# Side-chain edits in a minibinder directed at Acb1

A helical valine, offering a small nonpolar surface in a site rich in arginine, was the most distinctive residue on the chosen face of the target, the anti-CBASS protein Acb1. A minibinder of 75 residues was edited against this face, and each design was compared with the best so far, called the current lead. All structures and binding outcomes described here were computed, not measured.

Target sequence: MFVIRELLNRNDLIEWAITEGFQEIVPATALHVTIGKFHDPNVGRRLVPAASDLTIRASQRRAVLDFGGIVVLAFGSVKLSRRHAEFRRAGMTWFYRDYTPHVSFALDGMDLRDIRPFDGRLCFGPEIFKPDPILDSLPTG

Starting binder sequence: HRSLEDVAQEEANEERDNAIRDLAEEFGVSPSDIGYESVLQRNPDGSFVLPVRFDIRNKDGTWTVVPVNLPILLP

Structure prediction before any mutation:
């Protein structure tokens, strides 16, 4: 089971990505931030989904990174990091050592060093608890 | 020419200050009501993280403790 927030101002990110020259951009409706993944859905069922939106202020302190062939916009949020830590205390296992909030947006295999990260607001909707698919899938970050 | 650690410390200070701003807004307190203890850490893979303990003095005089690991993103 995944816990995500959908990106509400998705067009802003897509327009930025087009302007930066990305050509293999994911569908706008797939833009989200993942906060947690529960292998045991019974652990996650005791948690209450956050009902409010979450806006991340405009910032130049972001990064465009390649996470295993997926291009992401990485950013900071004390609210997301605190929520992730709450999930860990509730029994969530996490594949990575650290939690870095990010939005996966492209599949381009290009040099990212000259890309200026999107610096506008990131407006996220409420938490959505998505069930894992029955078929095996690759881990997502 | 500044070291990677010096750059990472500056980014960590800014991320911490941004976190204090967000916490102050959430808890309805002044940034001056929020203390912190942190030491920048470098992971074996070379990345940086800032473990932070925030101590928030609530309006009623009680304290809330917020332990969190802040990711540090280098320019």
């Amino acid at each position: 089971m995944f816990v995500i927030r959908e990106l509400l101002n998705r067009n802003d990110l897509i327009e930025w990505a087009i302007t930066e020259g990305f050509q293999e951009i994911v569908p706008a409706t797939a833009l989200h931030v993942t906060i947690g993944k529960f292998h045991d859905p019974n652990v996650g069922r005791r948690l209450v989904p956050a009902a409010s939106d979450l806006t991340i202020r405009a910032s130049q302190r972001r990064a465009v990174l390649d996470f295993g062939g997926i291009v992401v916009l990485a950013f900071g949020s004390v609210k997301l990091s605190r929520r992730h830590a709450e999930f860990r205390r509730a029994g969530m296992t996490w594949f990575y050592r650290d939690y870095t909030p990010h939005v996966s947006f492209a599949l381009d295999g290009m040099d990212l060093r000259d890309i200026r990260p999107f610096d506008g607001r990131l407006c996220f909707g409420p938490e959505i608890f998505k069930p894992d698919p029955i078929l095996d899938s690759l881990p997502t970050g | 020419h500044r070291s990677l650690e010096d750059v990472a410390q500056e980014e960590a200070n800014e991320e911490r200050d941004n976190a204090i701003r967000d916490l102050a807004e959430e808890f309805g307190v002044s940034p001056s009501d929020i203390g912190y203890e942190s030491v920048l850490q470098r992971n074996p893979d070379g990345s940086f993280v800032l473990p932070v303990r925030f101590d928030i003095r609530n309006k009623d005089g009680t304290w809330t403790v917020v332990p969190v690991n802040l990711p540090i993103l280098l320019p």

In the starting model, binder Ala19, Leu23 and Leu70 gathered around that valine, target Val78. Acidic residues of the binder's helix paired with target Arg57, Arg61 and Arg82. The binder's strands met target Ser81, Arg82, Arg97, Asp98 and Thr100, and its C-terminal loop reached target Arg62, Ala74 and Phe75.

(1) Editing binder Leu73 to Ile left predicted affinity essentially unchanged. In the C-terminal loop, leucine had rested against target Arg62, Ala74 and Phe75. Isoleucine kept the last two and exchanged Arg62 for target Ala63 and Thr100, apparently an even trade between nonpolar side chains. The starting design remained the current lead.

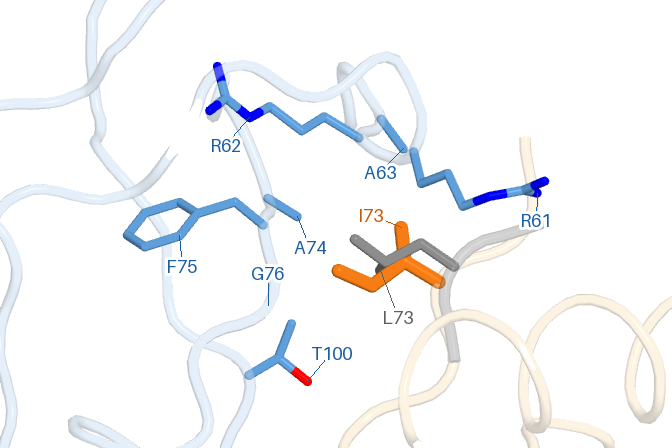
Binder Leu73 to Ile, with the old side chain in gray, the new one in orange, and target residues including Ala74 and Phe75 in blue. In every panel, a dashed line is a polar contact in that particular model; the text goes by what most predictions agree on, which may be fewer bonds.

(2) Asn43 to Arg, in the binder's second strand, was level with the current lead by the score and was not kept. Hydrogen bonds to target Arg97 and Asp98 gave way to a salt bridge with Asp98 and packing against Arg97, whose like charge may have offset the gain. Binder Glu26 also lost touch with target Lys79.

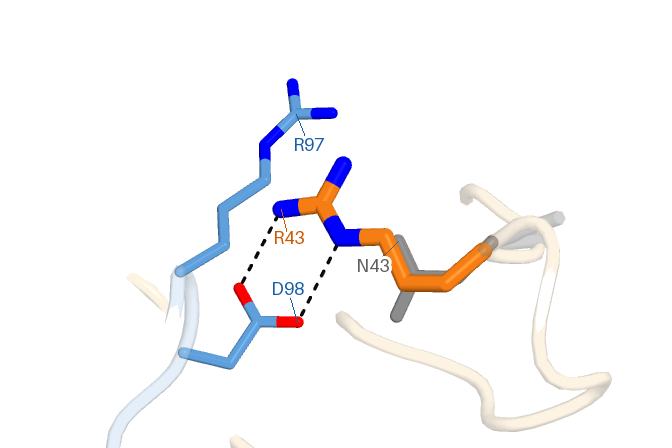
Binder Asn43 to Arg beside target Arg97 and Asp98.

(3) Binder Glu26 to Ile together with Asn43 to Leu was predicted to be very harmful. Glu26, on the helix, had paired with target Arg82 and lain against Lys79, while Asn43 had supplied hydrogen bonds. The variant could not be placed reliably on the target. Removing polar partners from charged residues was a plausible cause, although neither edit was isolated.

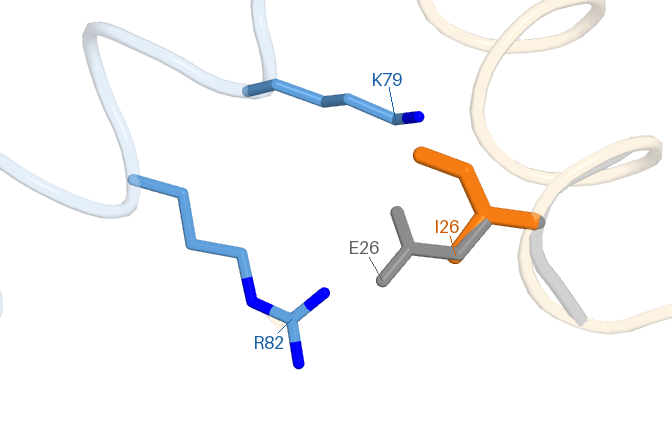
Binder Glu26 to Ile, laid onto the earlier pose, near target Lys79 and Arg82.

(4) With Glu15 to Leu and Ala19 to Tyr in its helix, the binder was far less likely to bind, by the model. Glu15 had only grazed target Gly76 and Ser77, whereas Ala19 had sat against target Val78. No trustworthy complex emerged. Tyrosine may have been too bulky, but the paired edits left the cause open.

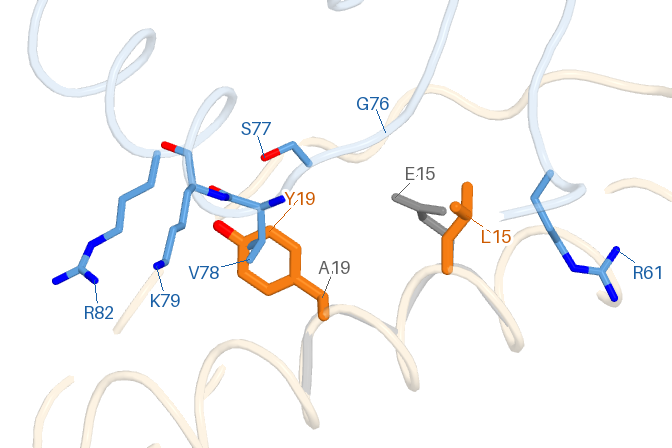
Binder Glu15 to Leu and Ala19 to Tyr, superimposed on the earlier pose, with target Gly76, Ser77 and Val78.

(5) Predicted affinity was much lower after Val49 to Lys in the binder's third strand. Valine had packed against target Asp98. Lysine could in principle have paired with that acid, but the model found no dependable arrangement. A compact, beta-branched residue probably suited the strand better than a long, charged one.

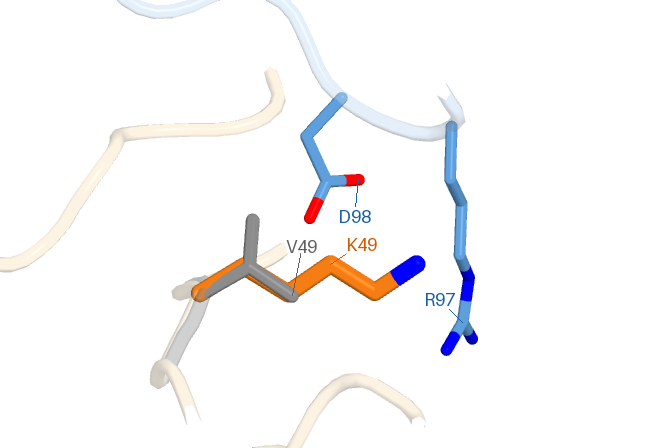
Binder Val49 to Lys, laid onto the earlier pose, beside target Arg97 and Asp98.

(6) Binder Ala19 to Phe, made alone, was far inferior by the score. A large ring replaced the methyl group facing target Val78, and the binder's placement again became uncertain. Together with design 4, this suggested that the position had little spare room.

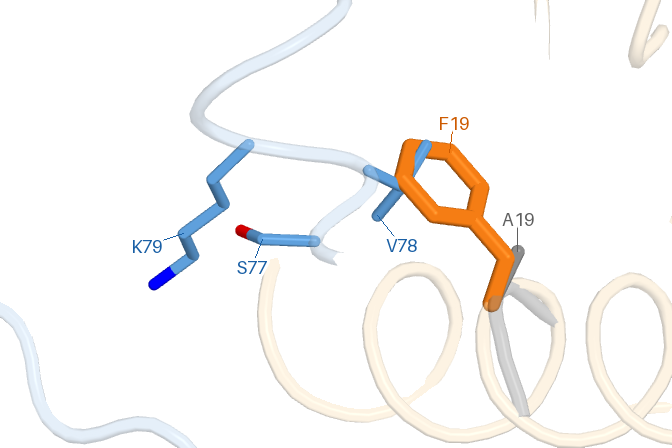
Binder Ala19 to Phe, superimposed on the earlier pose, with target Ser77, Val78 and Lys79.

(7) Arg21 to Glu, on the binder's helix, was expected to reduce affinity. Arginine had lain against target Arg57 despite their shared charge, and glutamate formed a salt bridge there instead. This seemingly favorable exchange did not explain the decline, although the lost packing may have mattered. The starting design was still the current lead.

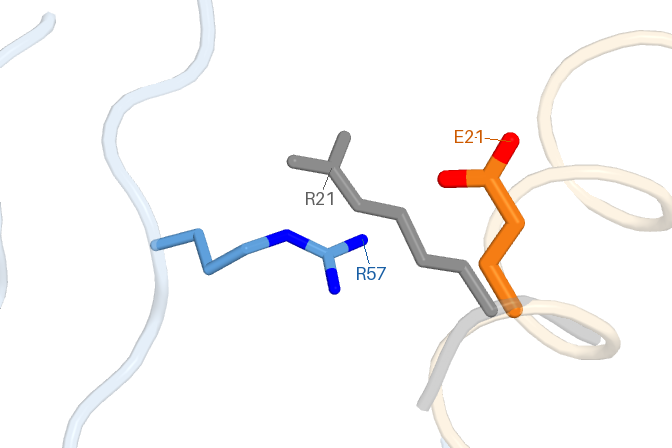
Binder Arg21 to Glu next to target Arg57.

(8) Binder Glu11 to Tyr gave higher predicted affinity, and this design became the current lead. The helical glutamate had formed a salt bridge with target Arg61. Tyrosine both packed against that arginine and hydrogen-bonded to it, while binder Glu14 took over the salt bridge. The ring therefore seemed to add contact surface without sacrificing charge pairing.

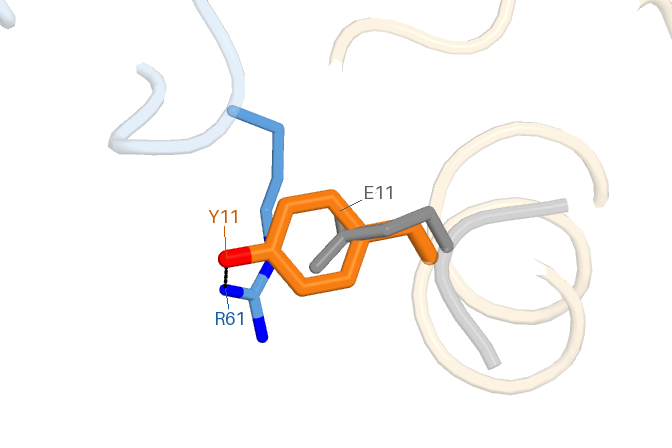
Binder Glu11 to Tyr next to target Arg61.

(9) Binder Ser47 to Thr with Pro75 to Gln was predicted to be helpful, and both edits were carried forward. Position 47, in the third strand, had no persistent target contact before or after. At the C-terminus, where proline had also had none, glutamine lay against target Ala63 and Pro117 and hydrogen-bonded to the backbone of target Val64 and Leu112. Binder Tyr11 lost its hydrogen bond. The reach of the new amide offered a likely explanation, but the edits were not tested separately.

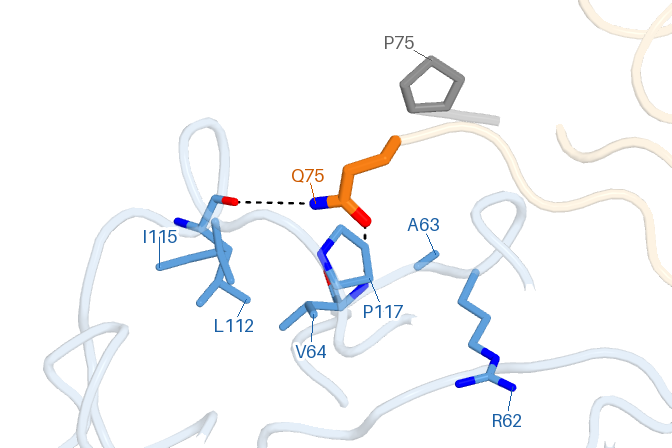
Binder Pro75 to Gln among target Ala63, Val64, Leu112 and Pro117.

(10) The design carrying binder Ala19 to Ser was superior by the score and became the current lead. Serine packed against target Val78 as alanine had, and the hydrogen bond from binder Tyr11 to target Arg61 returned. Its small size presumably fitted where aromatic rings had not, but the local contacts did not explain its advantage over alanine.

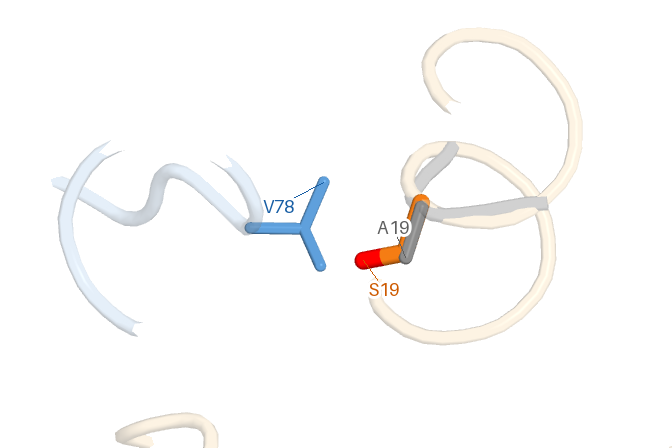
Binder Ala19 to Ser against target Val78.

(11) Binder Leu73 to His was expected to reduce affinity sharply. Leucine had covered target Arg62, Ala74 and Phe75, whereas histidine yielded no reliable complex. The polar imidazole may have been poorly suited to burial against the alanine and phenylalanine.

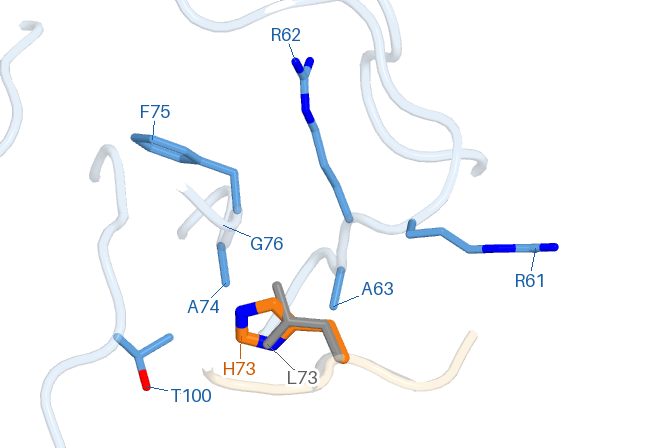
Binder Leu73 to His, laid onto the earlier pose, near target Arg62, Ala74 and Phe75.

(12) Binder Asn43 to Tyr with Leu73 to Phe was predicted to be harmless but of no benefit, and was not adopted. Tyr43 packed against target Arg97 and Asp98, keeping a hydrogen bond only to the latter, while binder Thr47 gained one to Arg97. Phe73 added target Ala63 and Thr100 to leucine's contacts, and binder Tyr11 lost its hydrogen bond. Gains and losses may have cancelled.

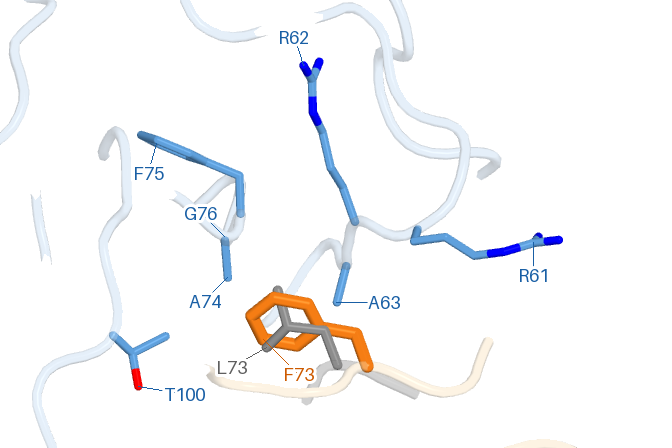
Binder Leu73 to Phe with target Arg62, Ala63, Ala74, Phe75 and Thr100.

(13) Pairing binder Asn69 to Lys with Leu73 to Phe lowered predicted affinity. In the fourth strand, Asn69 had brushed target Ser81, and lysine made only glancing contact with Ser81 and Asp98. Phe73 spread onto target Arg61, Ala63 and Thr100, binder Phe54 reached target Val78, and binder Tyr11 again lost its hydrogen bond. Since design 12 had tolerated phenylalanine, suspicion fell on lysine, though its contacts gave no clear reason.

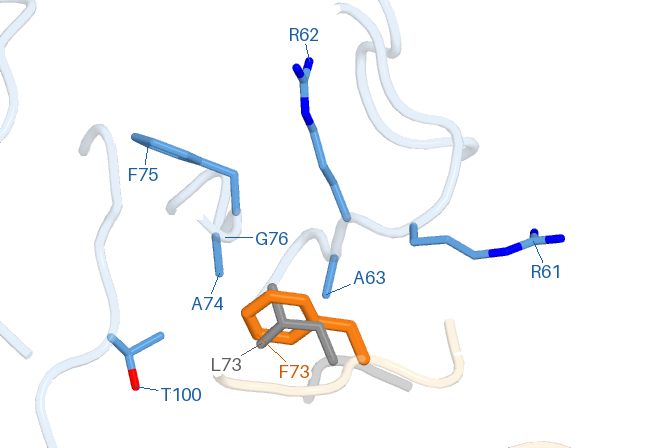
Binder Leu73 to Phe near target Arg61, Arg62, Ala74 and Phe75.

(14) With Asn43 to Tyr and Pro67 to Asp, the binder was about as likely to bind as before, by the model. Tyr43 again engaged target Arg97 and Asp98, with binder Thr47 supplying the hydrogen bond to Arg97. Position 67, in the fourth strand, went from no lasting contact to a light touch on target Ala85, probably too marginal to matter. The current lead stood.

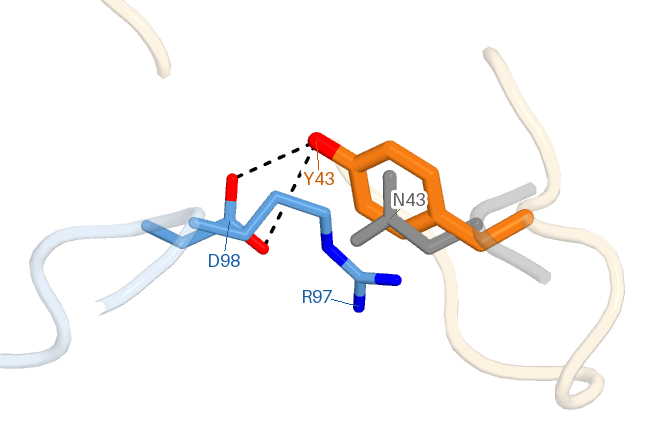
Binder Asn43 to Tyr beside target Arg97 and Asp98.

(15) Binder Val49 to Ile made no appreciable difference to predicted affinity and was not retained. Both residues packed against target Asp98. Unlike lysine, isoleucine preserved the nonpolar, beta-branched character that this strand position seemed to prefer.

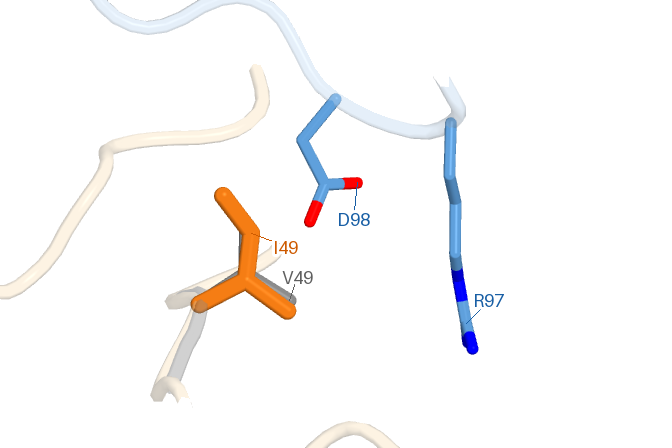
Binder Val49 to Ile near target Arg97 and Asp98.

(16) On its own, binder Leu73 to Phe was neutral by the score and was set aside. The ring kept leucine's contacts and added target Ala63 and Thr100, while binder Tyr11 lost its hydrogen bond to target Arg61. This result pointed to Lys69, alone or in combination, as the liability in design 13.

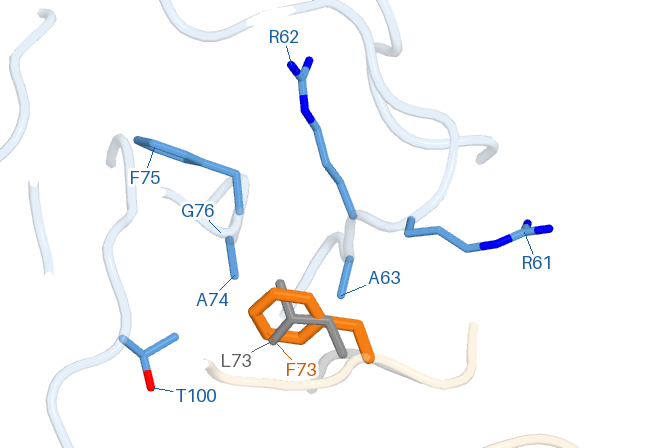
Binder Leu73 to Phe among target Ala63, Ala74, Phe75 and Thr100.

(17) Binder Ile34 to Val with Asn43 to Tyr was predicted to be harmful. Position 34, in the first strand, had no sustained target contact in either form. Tyr43 and Thr47 behaved as in design 14, and binder Asn18 and Phe54 newly met target Arg57 and Val78, respectively. These contacts did not account for the decline. Because Tyr43 had been tolerated in other pairings, the shorter valine may have disturbed the binder's own packing.

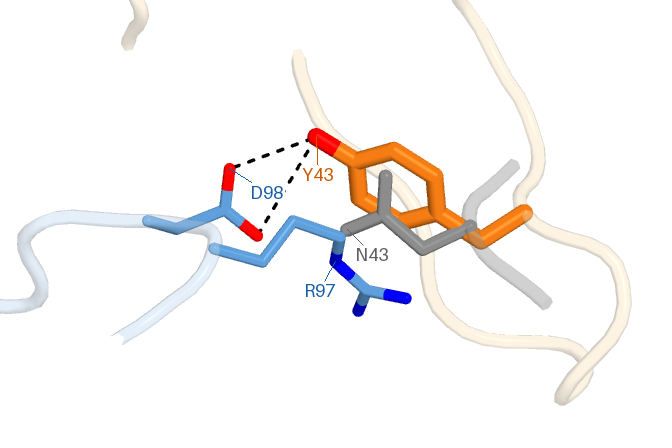
Binder Asn43 to Tyr with target Arg97 and Asp98.

(18) Val68 to Ile, in the binder's fourth strand, gave much lower predicted affinity. Both side chains lay against target Ser81 and Arg82, so the contacts offered no explanation. One possibility was that even a single added carbon crowded a close fit against the target helix.

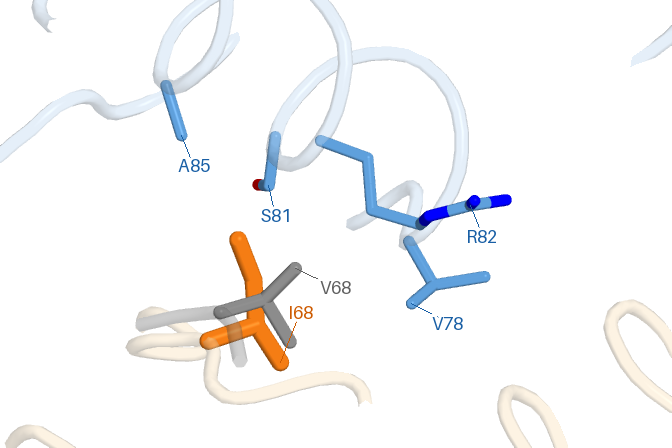
Binder Val68 to Ile beside target Val78, Ser81, Arg82 and Ala85.

(19) Combining binder Val49 to Ile and Leu73 to Phe was expected neither to enhance nor to reduce affinity, and the current lead was kept. Ile49 held valine's contact with target Asp98, Phe73 added target Ala63 and Thr100, and binder Tyr11 lost its hydrogen bond. Two individually neutral edits thus stayed neutral together.

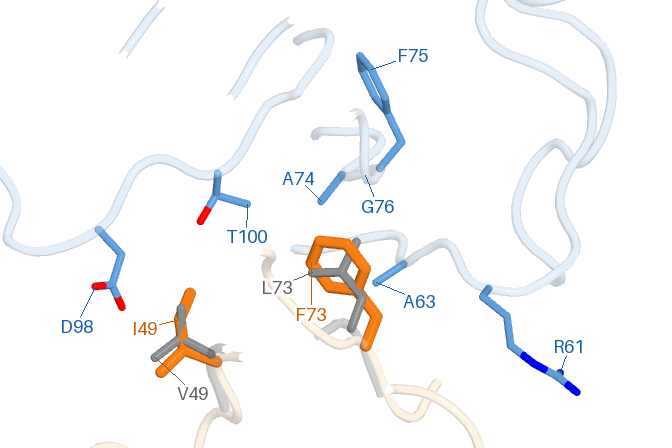
Binder Val49 to Ile and Leu73 to Phe with target Ala74, Phe75, Asp98 and Thr100.

The best design overall was design 10, which carried Glu11 to Tyr, Ala19 to Ser, Ser47 to Thr and Pro75 to Gln. It was far superior to the start by the score, and its interface was predicted with confidence.

Final binder sequence: HRSLEDVAQEYANEERDNSIRDLAEEFGVSPSDIGYESVLQRNPDGTFVLPVRFDIRNKDGTWTVVPVNLPILLQ

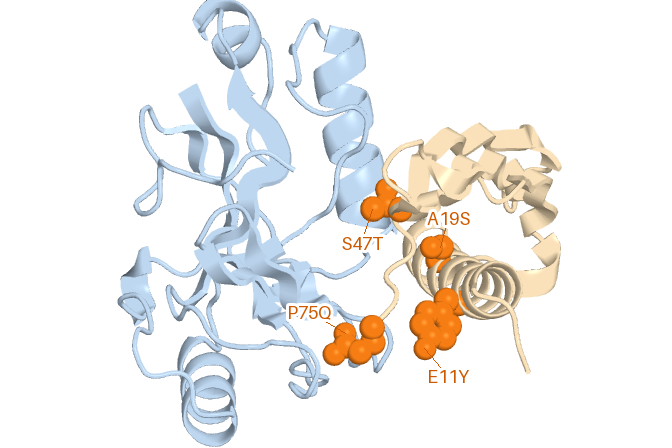
The whole final complex, with the target in pale blue, the binder in pale orange and side chains that differ from the start as orange spheres.

Taken together, the predictions favored a close fit around target Val78, with binder Leu23 and Leu70 providing nonpolar cover and a small residue, preferably serine, at position 19. Target Arg61 was best served by binder Tyr11, supported by salt bridges from Glu10 and Glu14. Binder Asp22 and Glu26 paired with target Arg57 and Arg82, respectively, and binder Phe27, Val66 and Val68 also lay against the latter.

Elsewhere on the binder, the model favored valine or isoleucine at position 49 and leucine, isoleucine or phenylalanine at 73. Position 43 accepted asparagine, arginine or tyrosine, each able to make a polar contact with target Asp98. Gln75 was favored in company with Thr47, although it retained only its packing against target Pro117 in the final model.

The predictions argued against an aromatic ring at binder position 19, glutamate at 21, lysine at 49, isoleucine at 68, histidine at 73, and making 26 and 43 nonpolar together. Neither an added salt bridge nor a broader set of contacts was enough by itself to raise predicted affinity.